A nanobody against 2-oxo-4-hydroxy-4-carboxy-5-ureidoimidazoline decarboxylase

The target enzyme, from an Acidobacteriota bacterium: MERVRADAVSADEARALLRSCCGSSRWVDGMMAARPFVTHQGLLEAAQAAFQDFEPADWLEAFRHHPKIGDRDALRAKFADTRHLAAQEQAGVGDASNEMLAALAVENERYHQKFGYIFIVCATGLTAGQMLGMIRARQPNDPATELRTAASEQVKITALRLRGLGE

The starting nanobody: QVQLQESGGGLVQPGGSLRLSCIASGRTSLINSMGWFRQVPGKERTFVSGIDFLLNATYYVNSVKGRFTISRDRAKNTVYLQMNSLKPEDTAVYYCAADSLFLGKEYWGQGTQVTVSS

Backbone model:
Amino acid sequence: MERVRADAVSADEARALLRSCCGSSRWVDGMMAARPFVTHQGLLEAAQAAFQDFEPADWLEAFRHHPKIGDRDALRAKFADTRHLAAQEQAGVGDASNEMLAALAVENERYHQKFGYIFIVCATGLTAGQMLGMIRARQPNDPATELRTAASEQVKITALRLRGLGE
Amino acid sequence: QVQLQESGGGLVQPGGSLRLSCIASGRTSLINSMGWFRQVPGKERTFVSGIDFLLNATYYVNSVKGRFTISRDRAKNTVYLQMNSLKPEDTAVYYCAADSLFLGKEYWGQGTQVTVSS
């Protein structure tokens, strides 16, 4: 029987692991209430269920856990020695031109001013140019549409991080 | 393993209606969304409509908005596509698709032909 990593550690350690997957307290509390997960399938089912009935505030809390896309200094510092380990979620940013990074920073600031939260995208496999195209395409969305889009991206990010925990 | 089975295709005159059904069977507990794509010979498969089960949201490509309605019967693990005011341009093979973000997998049906012709 393959061990579920979050079952094998203390409650405090499990909470920290789960919070690294999704920064929403409601989600983490739902996961802790479902612990022990017993199997990887059980972990994933609990993760999906823990998103049920999220209110906008729960999504916004999760979003605050993420670094801003296109913040060159934060991304450069974060990836200086571990670029290949962390790059799955940020894969296209490391090779971007200075012009592309500057454009991302401008668009990210405009996005934040309009919607009140940072641009959320599951960046695994995306180039900086693709991310720039996506933020520009999403800027015109009404607030409700964009929250749903950002929430969908948060679910993708959480799913990716949970698969990494099962390894 | 998830299996998807489509039904409800056929031949209809312009302005007519059809209702497609897609029944999901097997291990369906981690399906996050279901929807419909369509394909004309020689072209890529394109999105038509979808339901996101976690967000309770429906989506449509612009060309079908107001004419097509997607719906779900959770008890039957079935998704429907009601297609009204059909046009010759809607002629295609329609595929049911399901996505599991938590498993990183997608599933496809075998397709059902919709032909809109006078």

The site is a helical surface where the target's hydrophobic Leu44, Ala47, Phe51, Trp59, Val155, Ala159 and Leu162 lie among polar residues such as Glu45, Gln48, Arg148 and Lys156. The nanobody meets it with Ser29 and Leu30 of CDR1, Leu54 and Leu55 of CDR2, and Leu101, Phe102 and Leu103 of CDR3, numbered sequentially rather than by an antibody scheme. All structures and binding outcomes here are computer predictions, not measurements. Every mutation is in the nanobody, and each variant is built on and compared with the reference, the best design so far.

Leu54Tyr gives a far lower predicted affinity. The leucine rests against the target's Gln48 and Val155, whereas the tyrosine variant has no reliable pose. The larger ring may lack room in these surroundings.

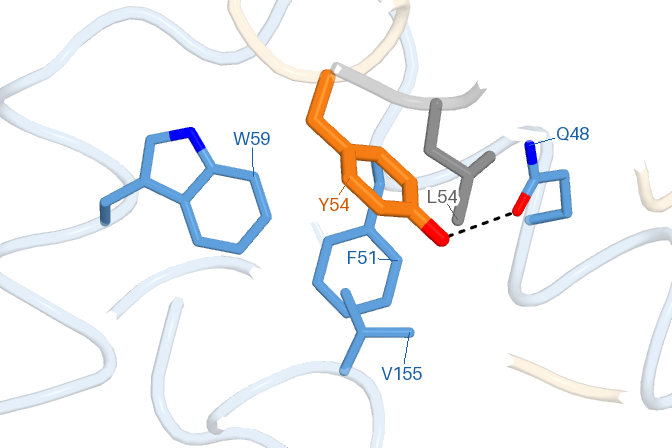
Leu54Tyr near Gln48, Phe51, Trp59 and Val155, with the old side chain gray, the new one orange and target residues blue. In every panel, a dashed line is a polar contact in that particular model; only those that persist from model to model count as bonds in the text.

With Leu103Glu, computed binding goes up, and this variant becomes the reference. The leucine lies against the target's Leu44, while the glutamate only grazes Leu44 and Arg163. A negative charge may suit the neighborhood of the arginine, but no salt bridge appears, and the contacts leave the gain unexplained.

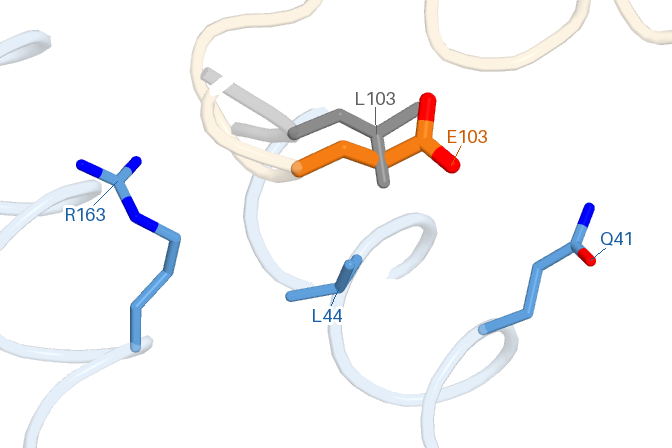
Leu103Glu with the target's Gln41, Leu44 and Arg163.

Leu54Tyr, now alongside Glu103, comes out far behind in the prediction. Leu54's contact with the target's Val155 gives way to a complex that cannot be placed with confidence, so the glutamate does not rescue the tyrosine.

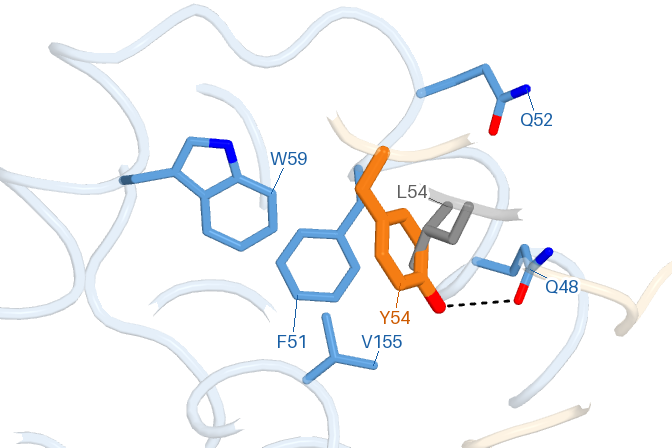
Leu54Tyr with the target's Gln48, Phe51, Gln52, Trp59 and Val155.

Predicted affinity is lower for Ile31Leu/Leu101Met. Either side chain at 31 just brushes the target's Gln48. Met101 keeps the leucine's contact with Lys156 and its backbone hydrogen bond to Arg163, and also reaches Val155. These contacts do not account for the decline, and neither mutation can be singled out.

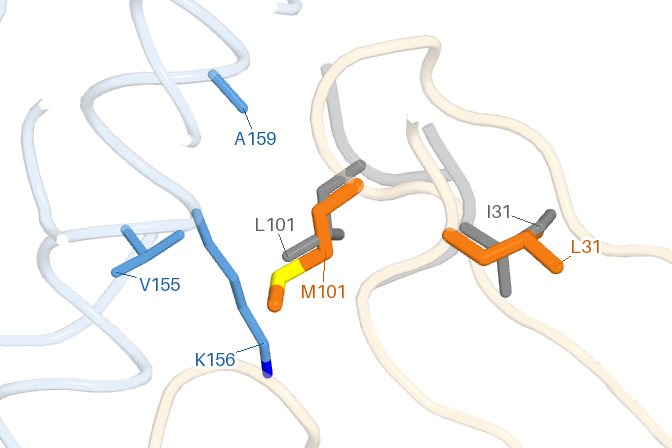
Ile31Leu/Leu101Met with the target's Val155, Lys156 and Ala159.

Phe102Leu sends computed binding down. The phenylalanine covers a hydrophobic patch formed by the target's Leu44, Ala47, Phe51, Val155, Ala159 and Leu162, together with Gln48. The smaller leucine no longer reaches Phe51 or Leu162. The nanobody also loses Leu55's contact with Ser152 and Leu101's bond to Arg163. Its Ile31 and Asn32 gain hydrogen bonds to Gln48, and its Arg27 meets Gln41, but these apparently do not repay the lost packing.

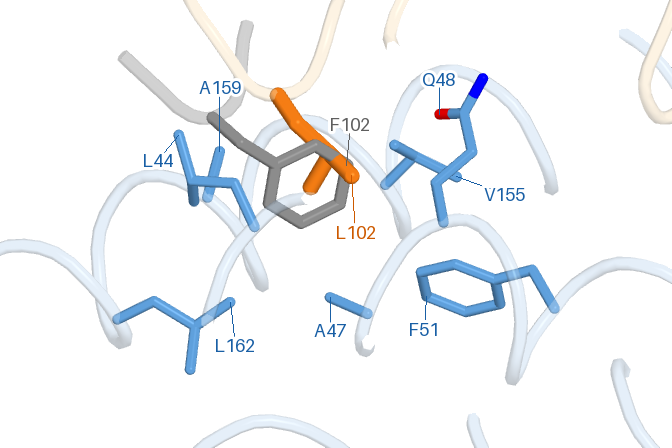
Phe102Leu with the target's Leu44, Ala47, Phe51, Val155 and Leu162.

Asp52Leu/Phe102Ser falls far behind in the prediction, with no dependable pose. In the reference, the nanobody's Asp52 hardly touches the target's Ser152, while Phe102 fills the patch. A small polar serine would leave that surface bare, although the two mutations are not separated here.

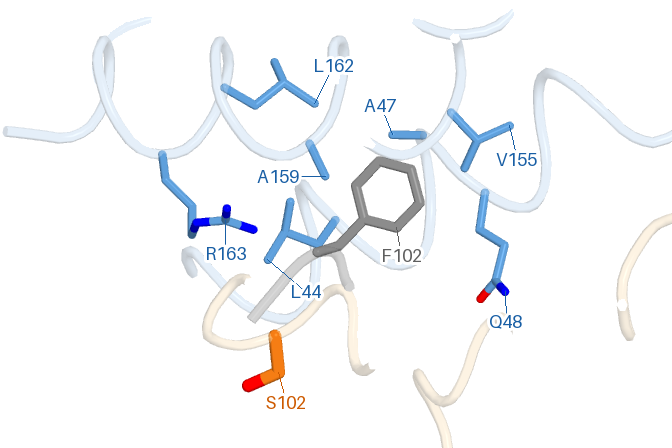
Phe102Ser with the target's Leu44, Ala47, Val155, Ala159 and Leu162.

For Leu54Phe/Glu103Ala, predicted affinity is much lower and the binding mode is uncertain. The pair replaces a leucine lying on the target's Val155 and a glutamate at the margin of the interface. The result echoes the earlier rings at 54, but removing the charge may also contribute.

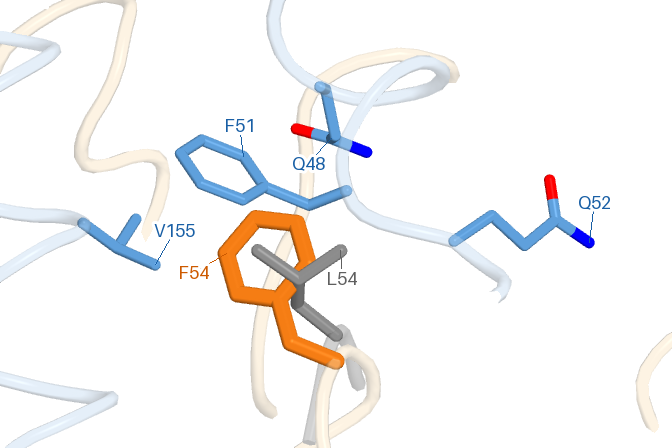
Leu54Phe with the target's Gln48, Phe51, Gln52 and Val155.

Computed binding drops sharply with Phe102Tyr. The ring still meets the target's Leu44, Ala47, Gln48, Ala159 and Leu162 but loses Phe51 and Val155, and contact with the target's Trp59 passes from Leu55 to Leu54. The added hydroxyl is probably hard to accommodate on this nonpolar surface.

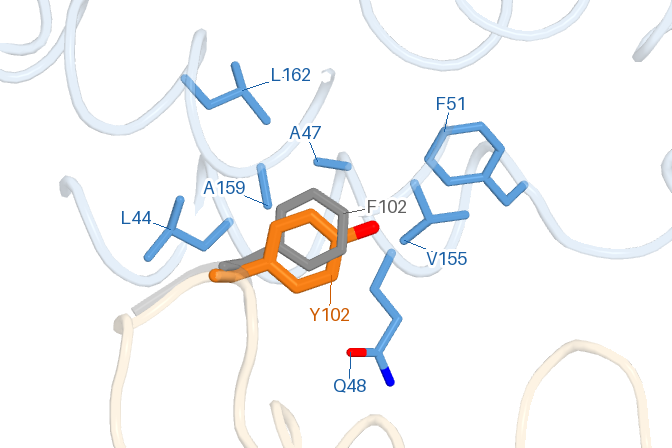
Phe102Tyr with the target's Leu44, Phe51, Val155, Ala159 and Leu162.

Phe102His comes out far behind in the prediction, and no trustworthy pose replaces the phenylalanine's broad packing. Histidine is also a flat ring, but a polar one, which suggests that shape alone does not satisfy the patch.

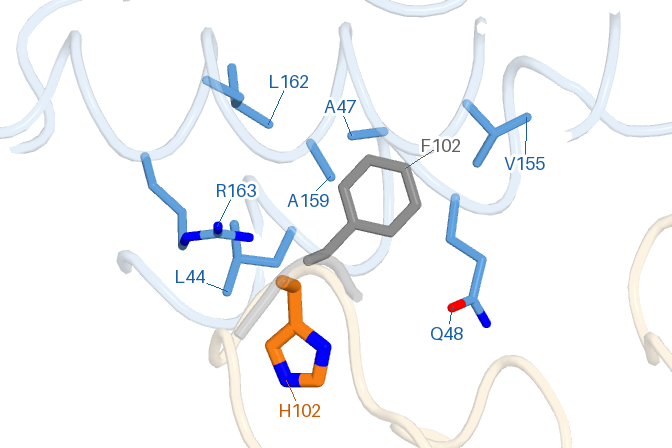
Phe102His laid onto the reference pose, with the target's Leu44, Ala47, Val155 and Leu162.

Leu101Ile/Glu103Pro lowers predicted affinity greatly and leaves the complex poorly defined. In the reference, Leu101 leans on the target's Lys156 and bonds through its backbone to Arg163, while Glu103 makes only glancing contacts. A beta-branched residue and a proline both restrict the backbone, so either could distort CDR3.

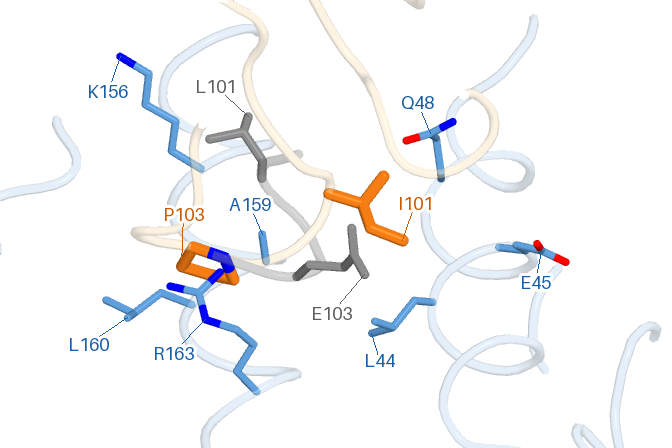
Leu101Ile/Glu103Pro laid onto the reference pose, with the target's Leu44, Lys156, Ala159 and Arg163.

With Phe102Leu/Glu103Asp, computed binding goes far down and no convincing pose remains. Phe102Leu alone keeps most of the patch covered at a smaller cost. Shortening the acid at 103 therefore seems to add to the damage, though the glutamate's faint contacts do not show why.

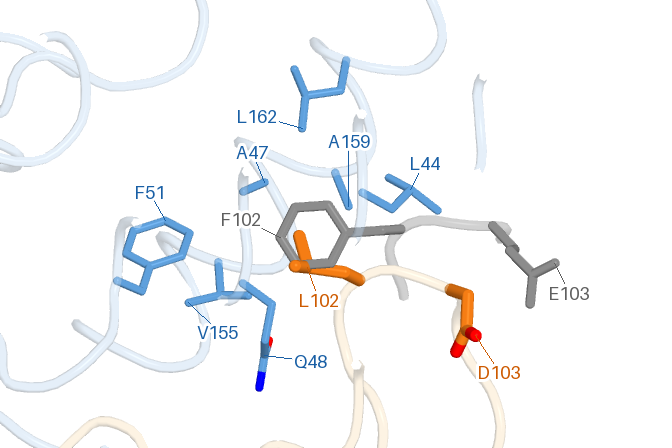
Phe102Leu/Glu103Asp with the target's Leu44, Phe51, Val155 and Leu162.

Leu54Tyr/Phe102Leu comes out ahead in the prediction and becomes the reference, although each mutation alone is unfavorable in the same background. Where Leu54 meets only the target's Val155, Tyr54 also lies against Gln48, Phe51, Gln52 and Trp59, and hydrogen bonds to Gln48. Leu102 keeps Ala47, Gln48, Val155 and Ala159, while giving up Leu44, Phe51 and Leu162. Elsewhere, the nanobody's Leu30 and Ile31 engage Gln48 and its Asp52 meets Arg148, as Leu55 leaves Ser152 and Leu101 loses its bond to Arg163.

The likely explanation is shared space. Rings at both 54 and 102 may crowd each other near the target's Phe51, whereas leucines at both leave it uncovered. Shrinking one residue would let the other grow, a trade that single mutations cannot reveal.

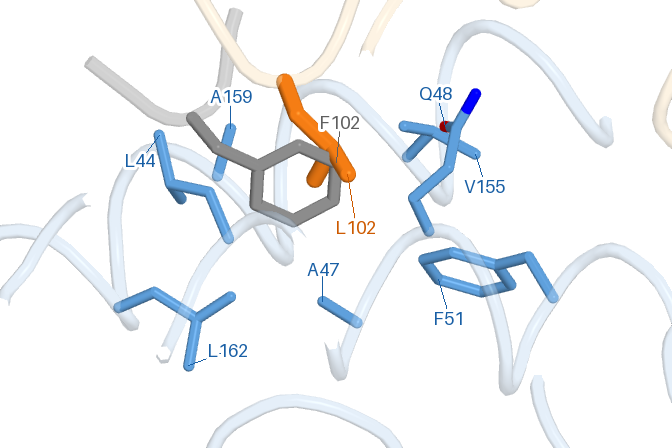
Phe102Leu in the Leu54Tyr/Phe102Leu variant, with the target's Ala47, Gln48, Phe51, Val155 and Ala159.

Predicted affinity is far lower with Leu30Arg, which yields no credible pose. The leucine sits against the target's Leu44, Glu45 and Gln48. Arginine might in principle pair with Glu45, but compact nonpolar packing appears to matter more here.

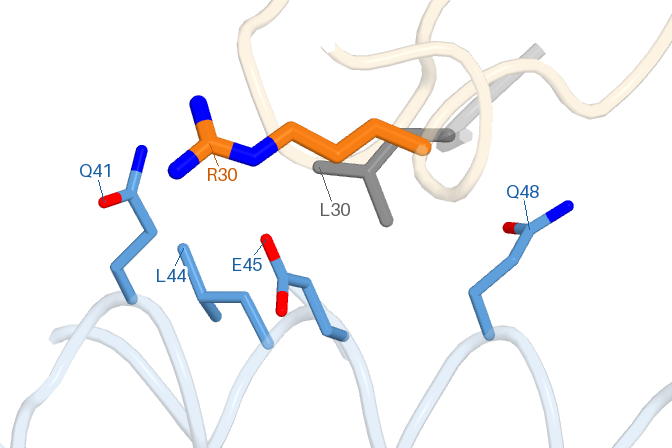
Leu30Arg with the target's Gln41, Leu44, Glu45 and Gln48.

Ala57Asp raises computed binding and is carried into the reference. This CDR2 alanine has no lasting contact with the target, whereas the aspartate forms a salt bridge with Arg148. The gain plausibly comes from adding a complementary charge at a position with no interface packing to lose.

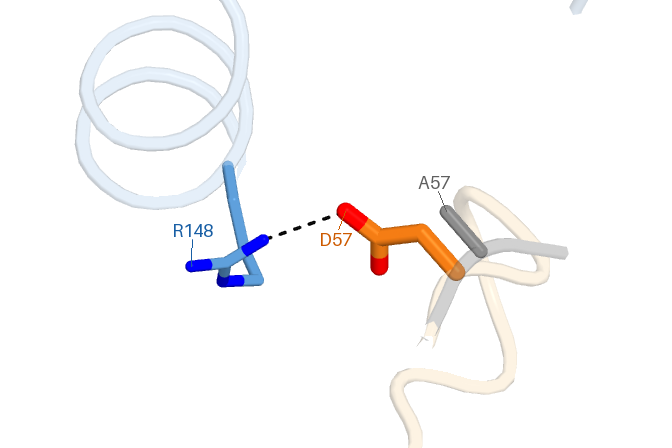
Ala57Asp with the target's Arg148.

Leu102Pro lands far behind in the prediction, without a well-defined complex. In the current reference, the leucine contacts the target's Leu44, Ala47, Gln48, Val155 and Ala159. Proline is nonpolar too, but it probably reaches too little of the patch and may bend the loop.

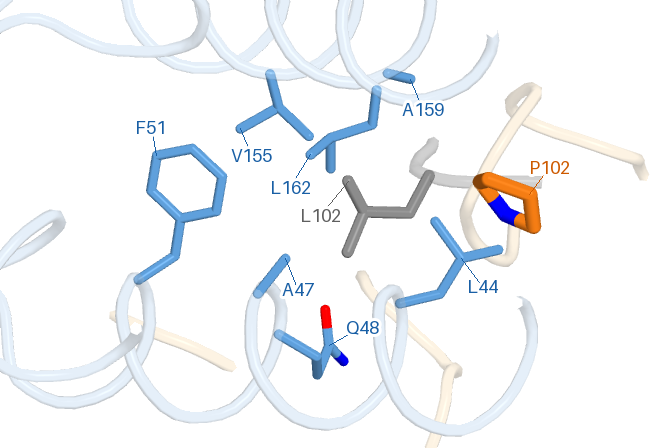
Leu102Pro laid onto the reference pose, with the target's Leu44, Ala47, Gln48, Val155 and Ala159.

Ile31Val leaves predicted affinity essentially unchanged, and the reference keeps its isoleucine. Both residues hydrogen bond to the target's Gln48 through the backbone, so the extra carbon seems to contribute little.

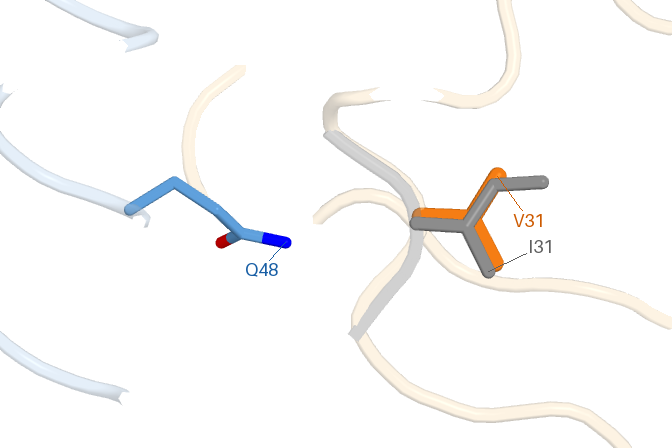
Ile31Val with the target's Gln48.

With Ile31Ser, computed binding falls steeply. The backbone bond to the target's Gln48 survives, but neighboring Ser29 loses its hydrogen bonds to Glu45 and Gln48, and Leu30 comes away from Gln48. A hydrophobic side chain at 31 may hold CDR1 in shape so that its neighbors can engage.

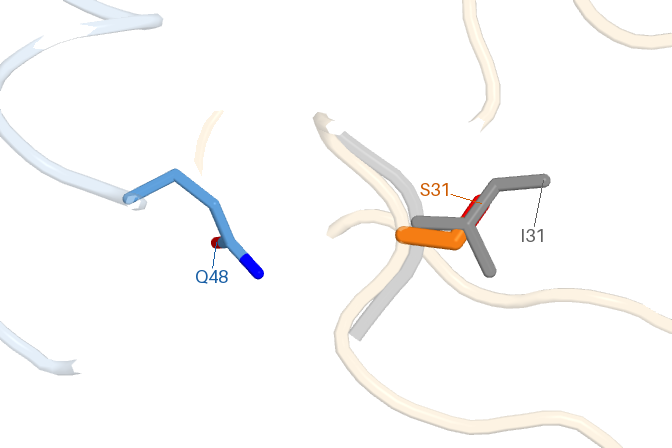
Ile31Ser with the target's Gln48.

The best design carries Leu54Tyr/Ala57Asp/Phe102Leu/Leu103Glu. Its modelled interface is confident, and its predicted affinity is far higher than that of the starting nanobody.

Its sequence: QVQLQESGGGLVQPGGSLRLSCIASGRTSLINSMGWFRQVPGKERTFVSGIDFYLNDTYYVNSVKGRFTISRDRAKNTVYLQMNSLKPEDTAVYYCAADSLLEGKEYWGQGTQVTVSS

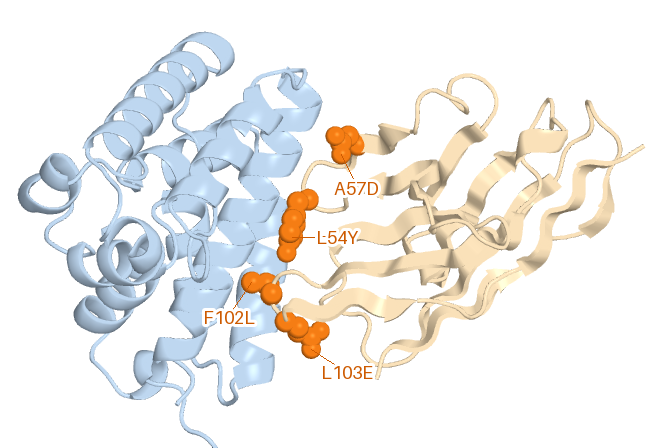
The final complex, with the target pale blue, the nanobody pale orange and the side chains that differ from the start as orange spheres.

Against this target, the predictions favor a hydrophobic center shared by nanobody positions 54 and 102. Tyr54 covers the target's Phe51 and Trp59 and bonds to Gln48, provided it is paired with Leu102, which covers Leu44, Ala47, Val155 and Ala159. CDR1 does best with Ser29 bonding to Glu45 and Gln48, leucine at 30, and isoleucine or valine at 31. Around this center, Leu55 lies on the target's Trp59, Leu147 and Arg148, and Leu101 on Ser152, Val155 and Lys156. Acidic residues suit the margins: glutamate at 103, and aspartate at 57 to pair with Arg148, against which the nanobody's Asp52 and Tyr59 also rest. The predictions argue against rings at both 54 and 102, polar residues or proline at 102, arginine at 30 and serine at 31.